# Nanobody substitutions against a TIGR02450 family Trp-rich protein

A tryptophan on a β-strand, accompanied by leucines from a nearby loop and helix, formed the most distinctive feature of the site studied here. The target was a TIGR02450 family Trp-rich protein from Pseudomonadota, possibly a single domain of it, and the binder was a nanobody. All structures and outcomes below were predicted by a model, and none was measured.

Target sequence: MKIQGKQQKLIGSKWTAGSPRNKEKHFELIDTRKADTNRSIIHTLRSVMSGITYHVTHSELQDTKKWRRGWQ

Starting nanobody: QVQLQESGGGTVQPGGSLKLSCSAAPEPLSSFLAVGWFRQAPGQEREFVAGISTIGGGTYYADSVKGRFTISRDNAMNAVYLQMNSVKAEDTAVYYCAADDEDSDIDEPEEYQYWGQGTQVTVSS

Here is the predicted structure of the unmutated complex.
């Protein structure tokens, strides 16, 4: 039995680059991993337009000038 | 070894307000994926109250507290808050702060790896 308060999972979430490069504005987060040695968190974002993937650090993804949650 | 610390608990009258705070050390709360508030009354299982994502600003609430409680974070202060308004007798519980560093459901207590010791909130006349 579960309190209904459904969380949006991070994998599959949608992101918008604040300063798009190569016209890549919209991304999907496809992976999140914690590094074995220093516990840092790295996210993998895939460009919707190109399919190219990029590694984005947790602190970078938290920077609202660089990234905003949702496609905008 | 991360330690979470809650503060702000106490006794409050029905209809009143109380603000809980949570912090973490040595790693800041911003280093986790989510921070959640849970509560447990005597004889009951721990239940989800509210959660906040550290990326993108998403907030989540149990139906029983929607419209009355507000979760927020302040990165500069290394804190997550639970503003409790219009409190009811059924809000009486030990409130726990928890942090999650894996991609998981924010409302599932077994998904959280780090927990505080809890702070008592008592709603009484």

Residues were numbered sequentially along each chain, without an antibody scheme. Initially, CDR1 and CDR2 met the target's helix at His58 and Gln62, while CDR3 lay against its N-terminal loop and reached Lys34 and Arg39. Each step made substitutions in the template, the best nanobody so far, and was judged against it.

1. D105E left predicted affinity essentially unchanged. Asp105 in CDR3 had formed a salt bridge with the target's Lys9. Glutamate preserved the charge on a longer side chain, but the variant could not be placed reliably, so the fate of that bridge was unknown. The template stayed.

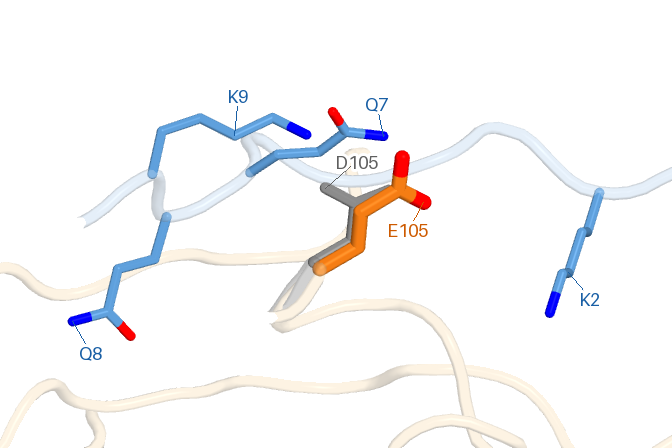
D105E beside target Lys2, Gln7, Gln8 and Lys9, with the old side chain gray, the new one orange and target residues blue. In every panel, a dashed line is a polar contact in that particular model; the text follows the consensus of the predictions, so the two can differ.

2. With G56N+Y114R, predicted binding was weaker, and both were dropped. Gly56 in CDR2 had grazed the target's Trp15 and Arg69, while Tyr114 in CDR3 had hydrogen-bonded to its Arg39. An arginine facing Arg39 might have been repelled, but the complex was too uncertain to interpret, and neither substitution was isolated.

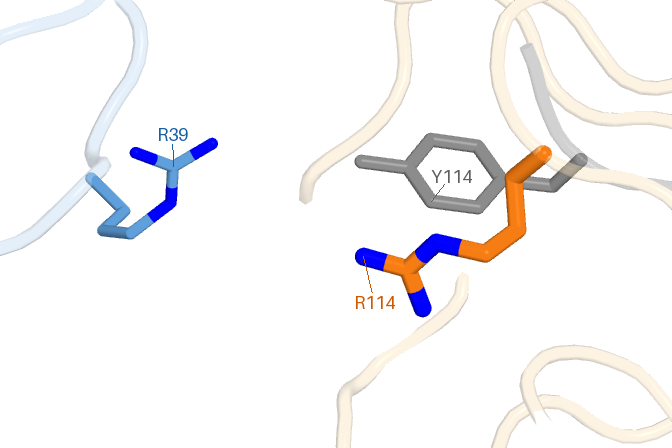
Y114R with target Arg39.

3. I55L increased predicted affinity and gave a new template. Ile55 in CDR2 had rested against the target's Leu10, Trp15, Leu61 and Gln62. Leucine kept these partners, added His58 and formed a backbone hydrogen bond to Arg69. Moving the branch point farther from the backbone probably improved the fit to this largely hydrophobic patch.

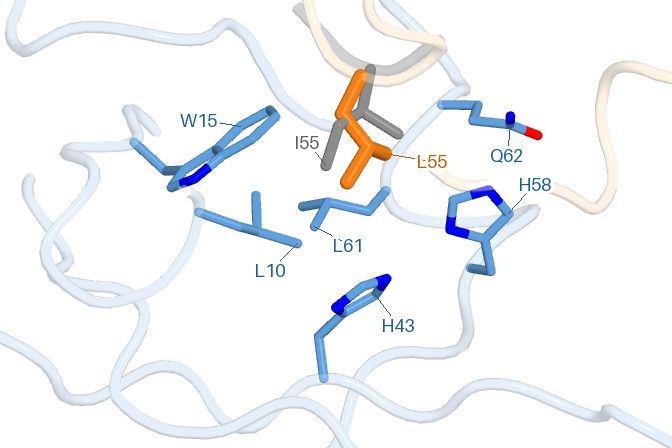
I55L among target Leu10, Trp15, His43, His58, Leu61 and Gln62.

4. Computed binding went down sharply with T54E, which was discarded. Thr54 in CDR2 had hydrogen-bonded to the target's His58 and, through its backbone, to Gln62. No dependable binding geometry emerged for glutamate. A long, charged side chain may have been difficult to accommodate so close to the helix.

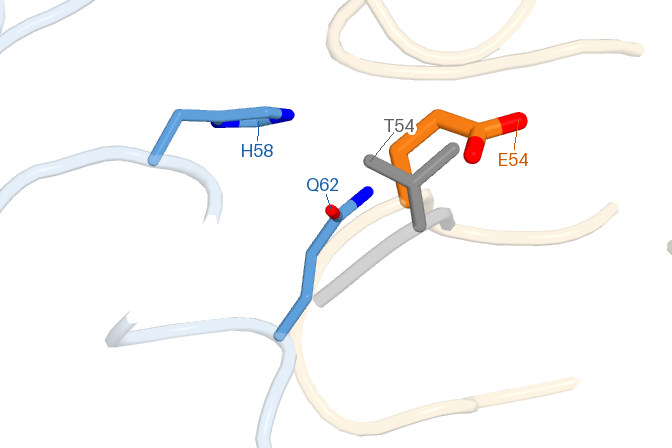
T54E near target His58 and Gln62.

5. The predicted effect of D101E was negative, so aspartate stayed. Asp101 in CDR3 had made salt bridges with the target's Lys34 and Arg39, whereas glutamate held only Lys34. The binder's Ser31 and Phe32 also lost Arg39, although Tyr114 gained a hydrogen bond to it. The extra methylene apparently disturbed the arrangement around that arginine.

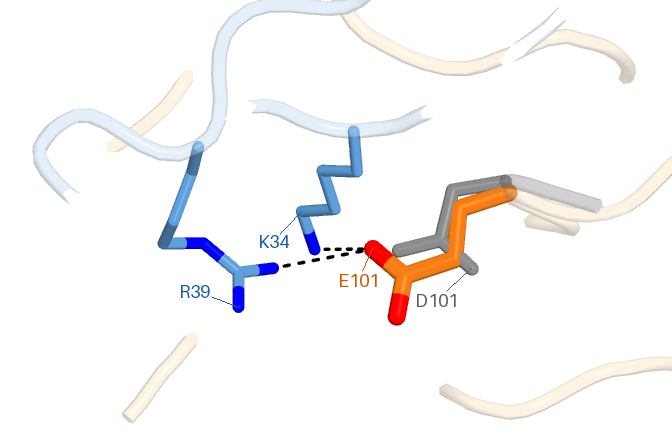
D101E with target Lys34 and Arg39.

6. G56T was expected to reduce affinity and was not kept. Threonine pressed against the target's Arg69, which glycine had only brushed, but the binder's neighbouring Leu55 lost its backbone bond to Arg69 and its packing on Gln62. The added side chain seemed to displace a more useful one.

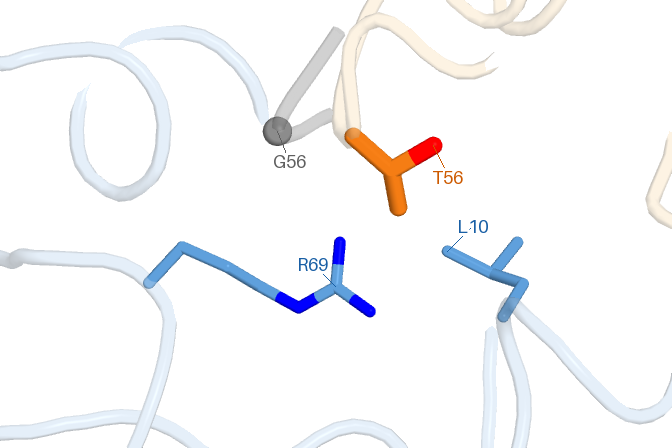
G56T beside target Leu10 and Arg69.

7. Predicted affinity decreased steeply with D103V, and the template stood. Asp103 in CDR3 had lain against the target's Lys9 and Leu10 and hydrogen-bonded to the backbone of Leu10 and Ile11. Valine's side chain cannot accept such bonds. Their loss was a plausible cause, although the variant's position on the target was unresolved.

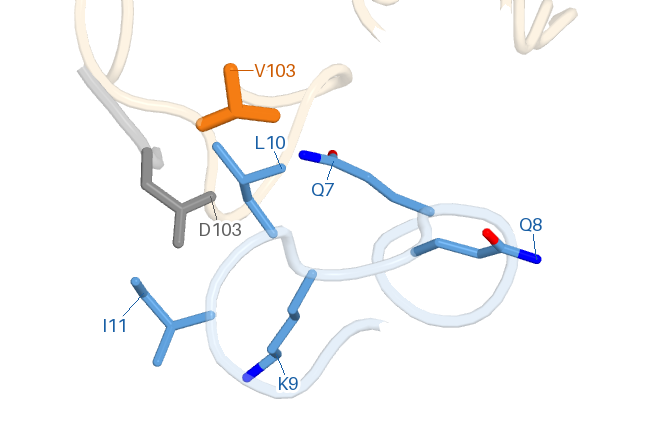
D103V along target Gln7, Gln8, Lys9, Leu10 and Ile11.

8. D100L had a neutral predicted effect and was not adopted. Asp100 in CDR3 had no consistent partner on the target, and leucine merely skimmed Gln8. The binder gained contacts with the target's Lys6 but lost some with Gly5, Gln7 and Lys9, an exchange that may have balanced out.

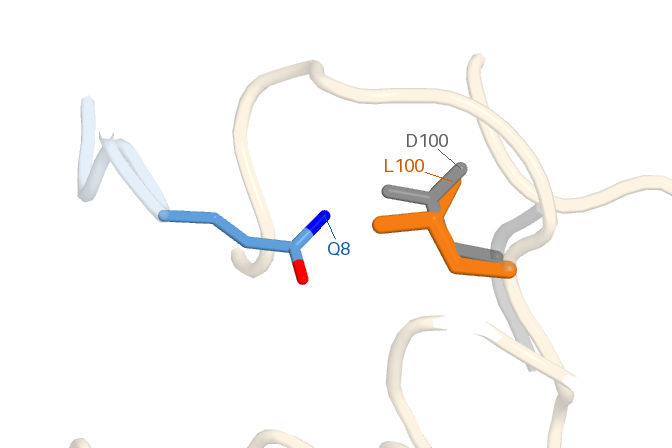
D100L near target Gln8.

9. For L33V+Y60R, computed binding went down, and neither was retained. Leu33 in CDR1 had packed against the target's Leu10 and Ile41, and Tyr60 in CDR2 against Gly5, Lys6 and Gln7. The shorter valine and the flexible arginine made only glancing contacts. Poorer packing at either position could have been responsible.

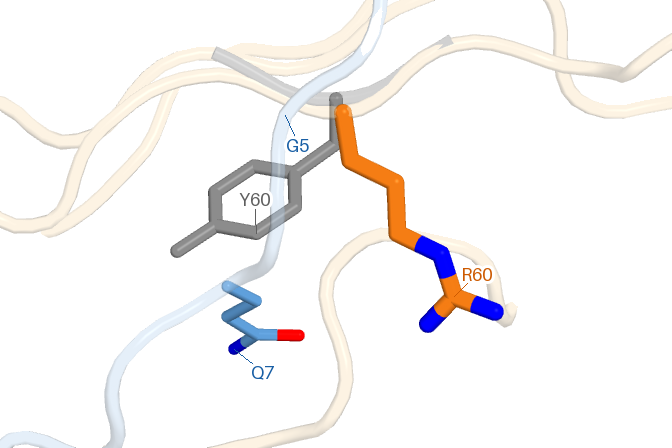
Y60R near target Gly5 and Gln7, with the old binder superposed on the new pose.

10. T54I+D107S made predicted binding stronger, and the pair entered the template. Ile54 exchanged threonine's hydrogen bonds for packing on the target's Gln62. In CDR3, Ser107 kept aspartate's contact with the target's Ile3 but not Lys6. The binder's Leu55 also reached His43, and its framework met Met1 and Lys2, while its Glu27 lost a salt bridge to Arg39. Neither substitution could be credited alone, but threonine's bonds were evidently dispensable.

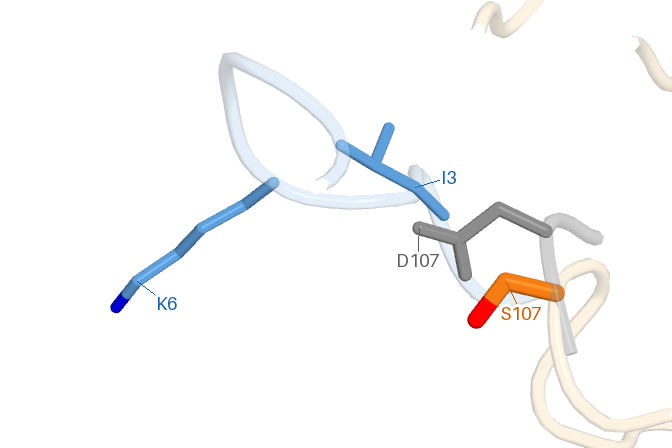
D107S with target Ile3 and Lys6.

11. S107A made no appreciable difference to computed binding, so serine remained. Alanine lacked both the hydroxyl and the steady contact with the target's Ile3, suggesting that neither contributed much at this position.

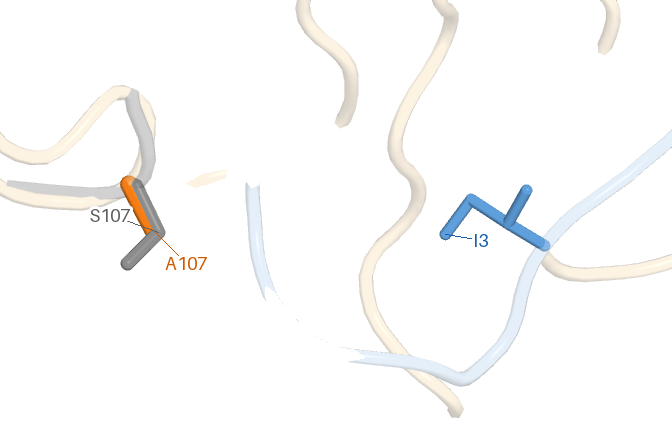
S107A near target Ile3.

12. G56Y was expected to reduce affinity greatly and was rejected. Where glycine had scarcely met the target's Arg69, tyrosine packed against Gln8, Leu10, Ser13 and Arg69 and made a backbone bond to the last. Yet the binder's Leu55 lost its own bond to Arg69, as with threonine, and framework contacts with the target's Met1 and Lys2 disappeared. The bulky ring probably gained its contacts by shifting the binder.

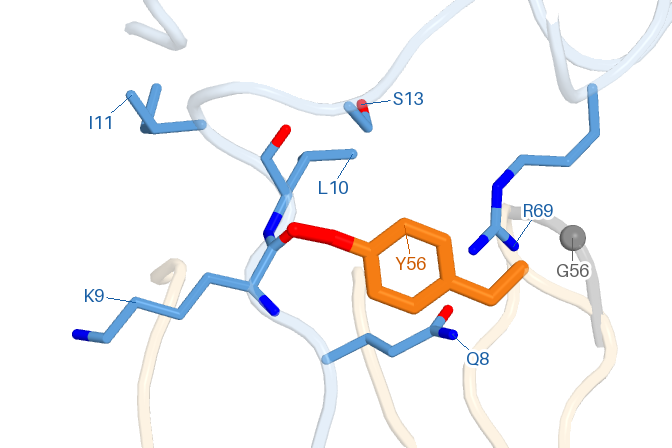
G56Y among target Gln8, Lys9, Leu10, Ile11, Ser13 and Arg69.

13. The predicted effect of S31R+I54M was strongly negative, leaving the template unchanged. Ser31 in CDR1 had hydrogen-bonded to the target's Arg39. Arginine bonded to that residue's backbone but brought two positive charges together. Met54 replaced isoleucine's packing on the target's Gln62 with a backbone bond. Repulsion was a plausible cause, although methionine's share could not be separated.

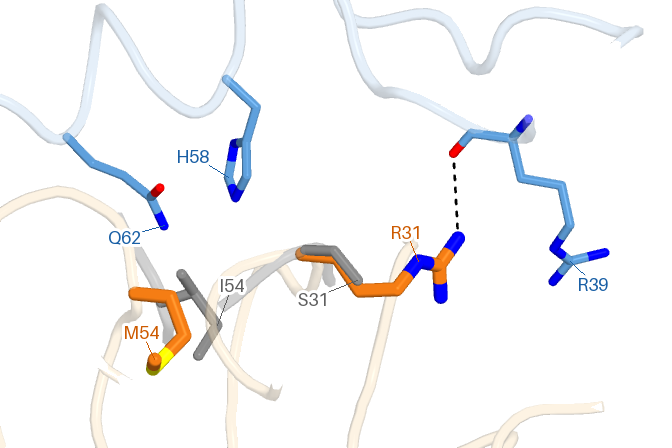
S31R+I54M with target Arg39, His58 and Gln62.

14. Predicted binding was much weaker with L33S+S104Q, and both were abandoned. Leu33 had covered the target's Leu10 and Ile41, and the backbone of Ser104 in CDR3 had bonded to Gln7. Small, polar serine would be a poor partner for those hydrophobic residues, but the variant had no trustworthy placement, and glutamine might also have contributed.

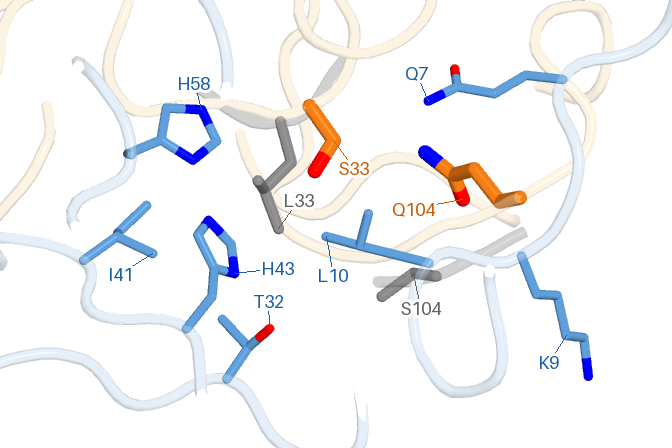
L33S+S104Q with target Gln7, Lys9, Leu10, Thr32, Ile41, His43 and His58.

15. S30N was expected to enhance affinity and was carried into the template. Asparagine in CDR1 made the same backbone hydrogen bonds to the target's His58 and Gln62 as serine had, while the binder's Arg73 lost a bond to Gln62. These contacts did not explain the gain.

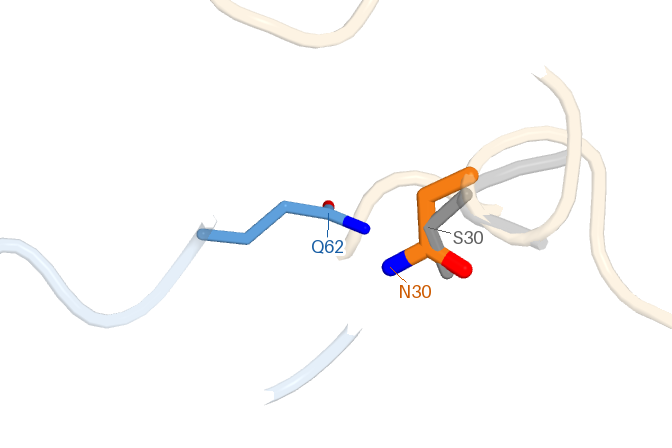
S30N beside target Gln62.

16. D105E, applied to this later template, decreased predicted affinity markedly and was set aside. Asp105 now only grazed the target's Gln7 and Lys9. Glutamate packed against Gln7, but the binder's Ile106 lost its backbone bond to that residue, and Leu55 lost contact with Gln62. Since the same substitution had been neutral in step 1, its cost apparently depended on the surrounding interface.

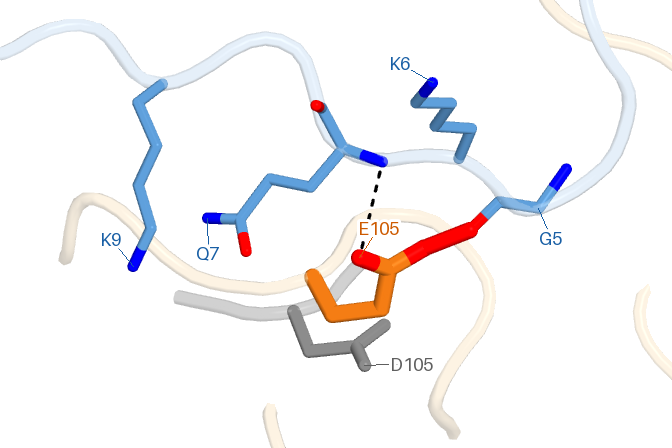
D105E near target Gly5, Lys6, Gln7 and Lys9.

17. With G58R, computed binding went down substantially, and glycine was kept. The binder's Gly58 in CDR2 had made no lasting contact, whereas arginine placed its positive charge near the target's Arg69. Repulsion, perhaps with lost backbone flexibility, was a likely explanation.

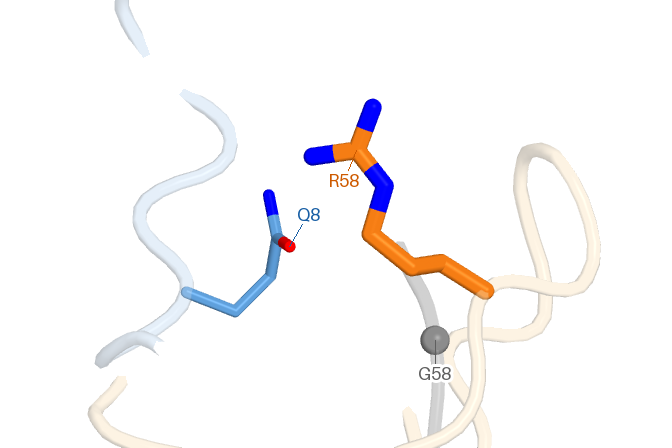
G58R with target Gln8.

18. S31D+S104G had a negative predicted effect and was not carried forward. Ser31 had by then only lightly touched the target's Ile41 and His58. Aspartate did likewise and brushed Arg39 without forming a salt bridge. Gly104 preserved the backbone bond to the target's Gln7, and the binder's Glu102 gained a salt bridge with Lys34. The contacts left the decline unexplained.

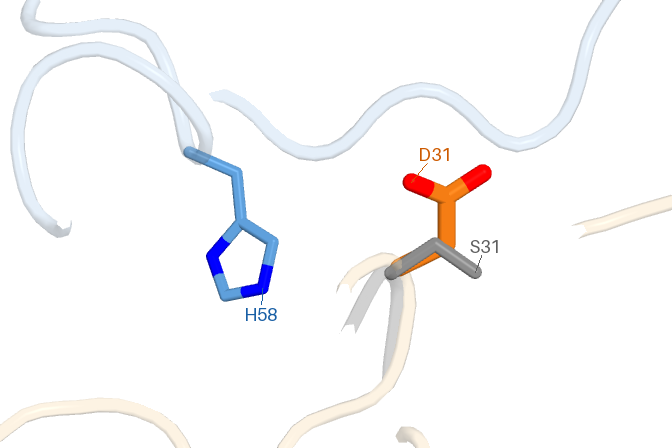
S31D near target His58.

19. I106V caused a large decrease in predicted affinity, so isoleucine stayed. Ile106 in CDR3 had packed against the target's Gln7 and bonded to it through the backbone. Valine, only one carbon smaller, held no steady contact, and the binder's Phe48, Lys66 and Ser107 lost their contacts with Ile3 or Gln4. Isoleucine may have helped position this whole stretch of the target.

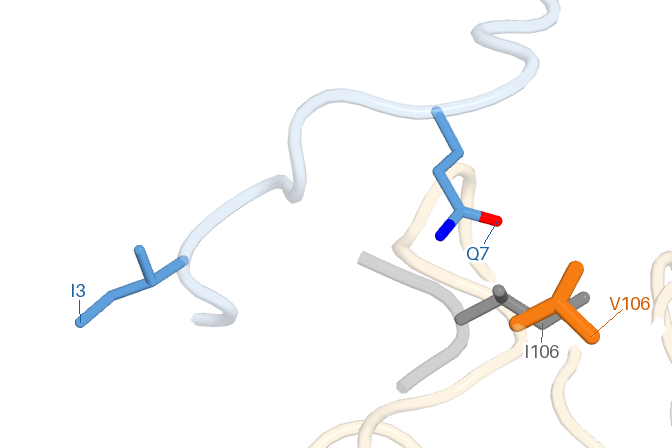
I106V with target Ile3 and Gln7.

The best design overall was the template from step 15, carrying S30N+T54I+I55L+D107S. Its predicted binding was much stronger than that of the starting nanobody, and its interface was modelled with moderate confidence.

Final nanobody: QVQLQESGGGTVQPGGSLKLSCSAAPEPLNSFLAVGWFRQAPGQEREFVAGISILGGGTYYADSVKGRFTISRDNAMNAVYLQMNSVKAEDTAVYYCAADDEDSDISEPEEYQYWGQGTQVTVSS

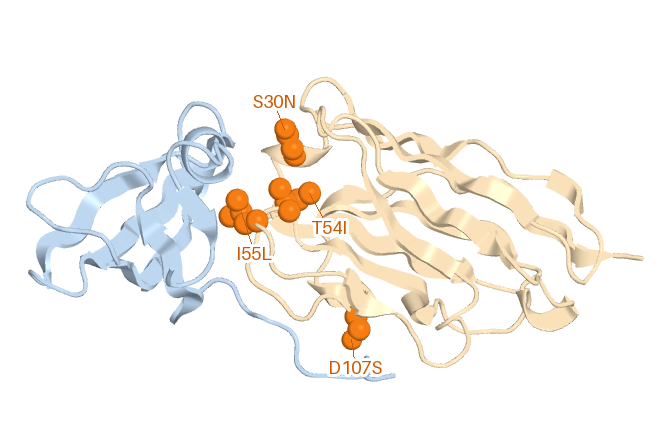
The final complex, with the target pale blue, the binder pale orange and side chains differing from the start as orange spheres.

Against this target, the predictions favored hydrophobic packing flanked by hydrogen bonds involving the backbone. The binder's position 55 preferred leucine against the target's Leu10, Trp15 and Leu61. Leu33 covered the target's Leu10 and Ile41, although it was only varied in pairs. The backbones of the binder's Asn30 and Phe32 held the target's helix, where binder position 54 accepted isoleucine. In CDR3, short acidic side chains were favored at 101, facing the target's Lys34, and at 103, facing the backbone of Leu10 and Ile11. The binder's position 106 needed isoleucine rather than valine against the target's Gln7, whereas 100 and 107 tolerated the changes tried.

The predictions argued against replacing the binder's glycines at 56 and 58 with larger residues, placing glutamate at 54, lengthening the CDR3 aspartates at 101 and 105 once the interface had been refined, or bringing positive charge near the target's Arg69 and probably Arg39.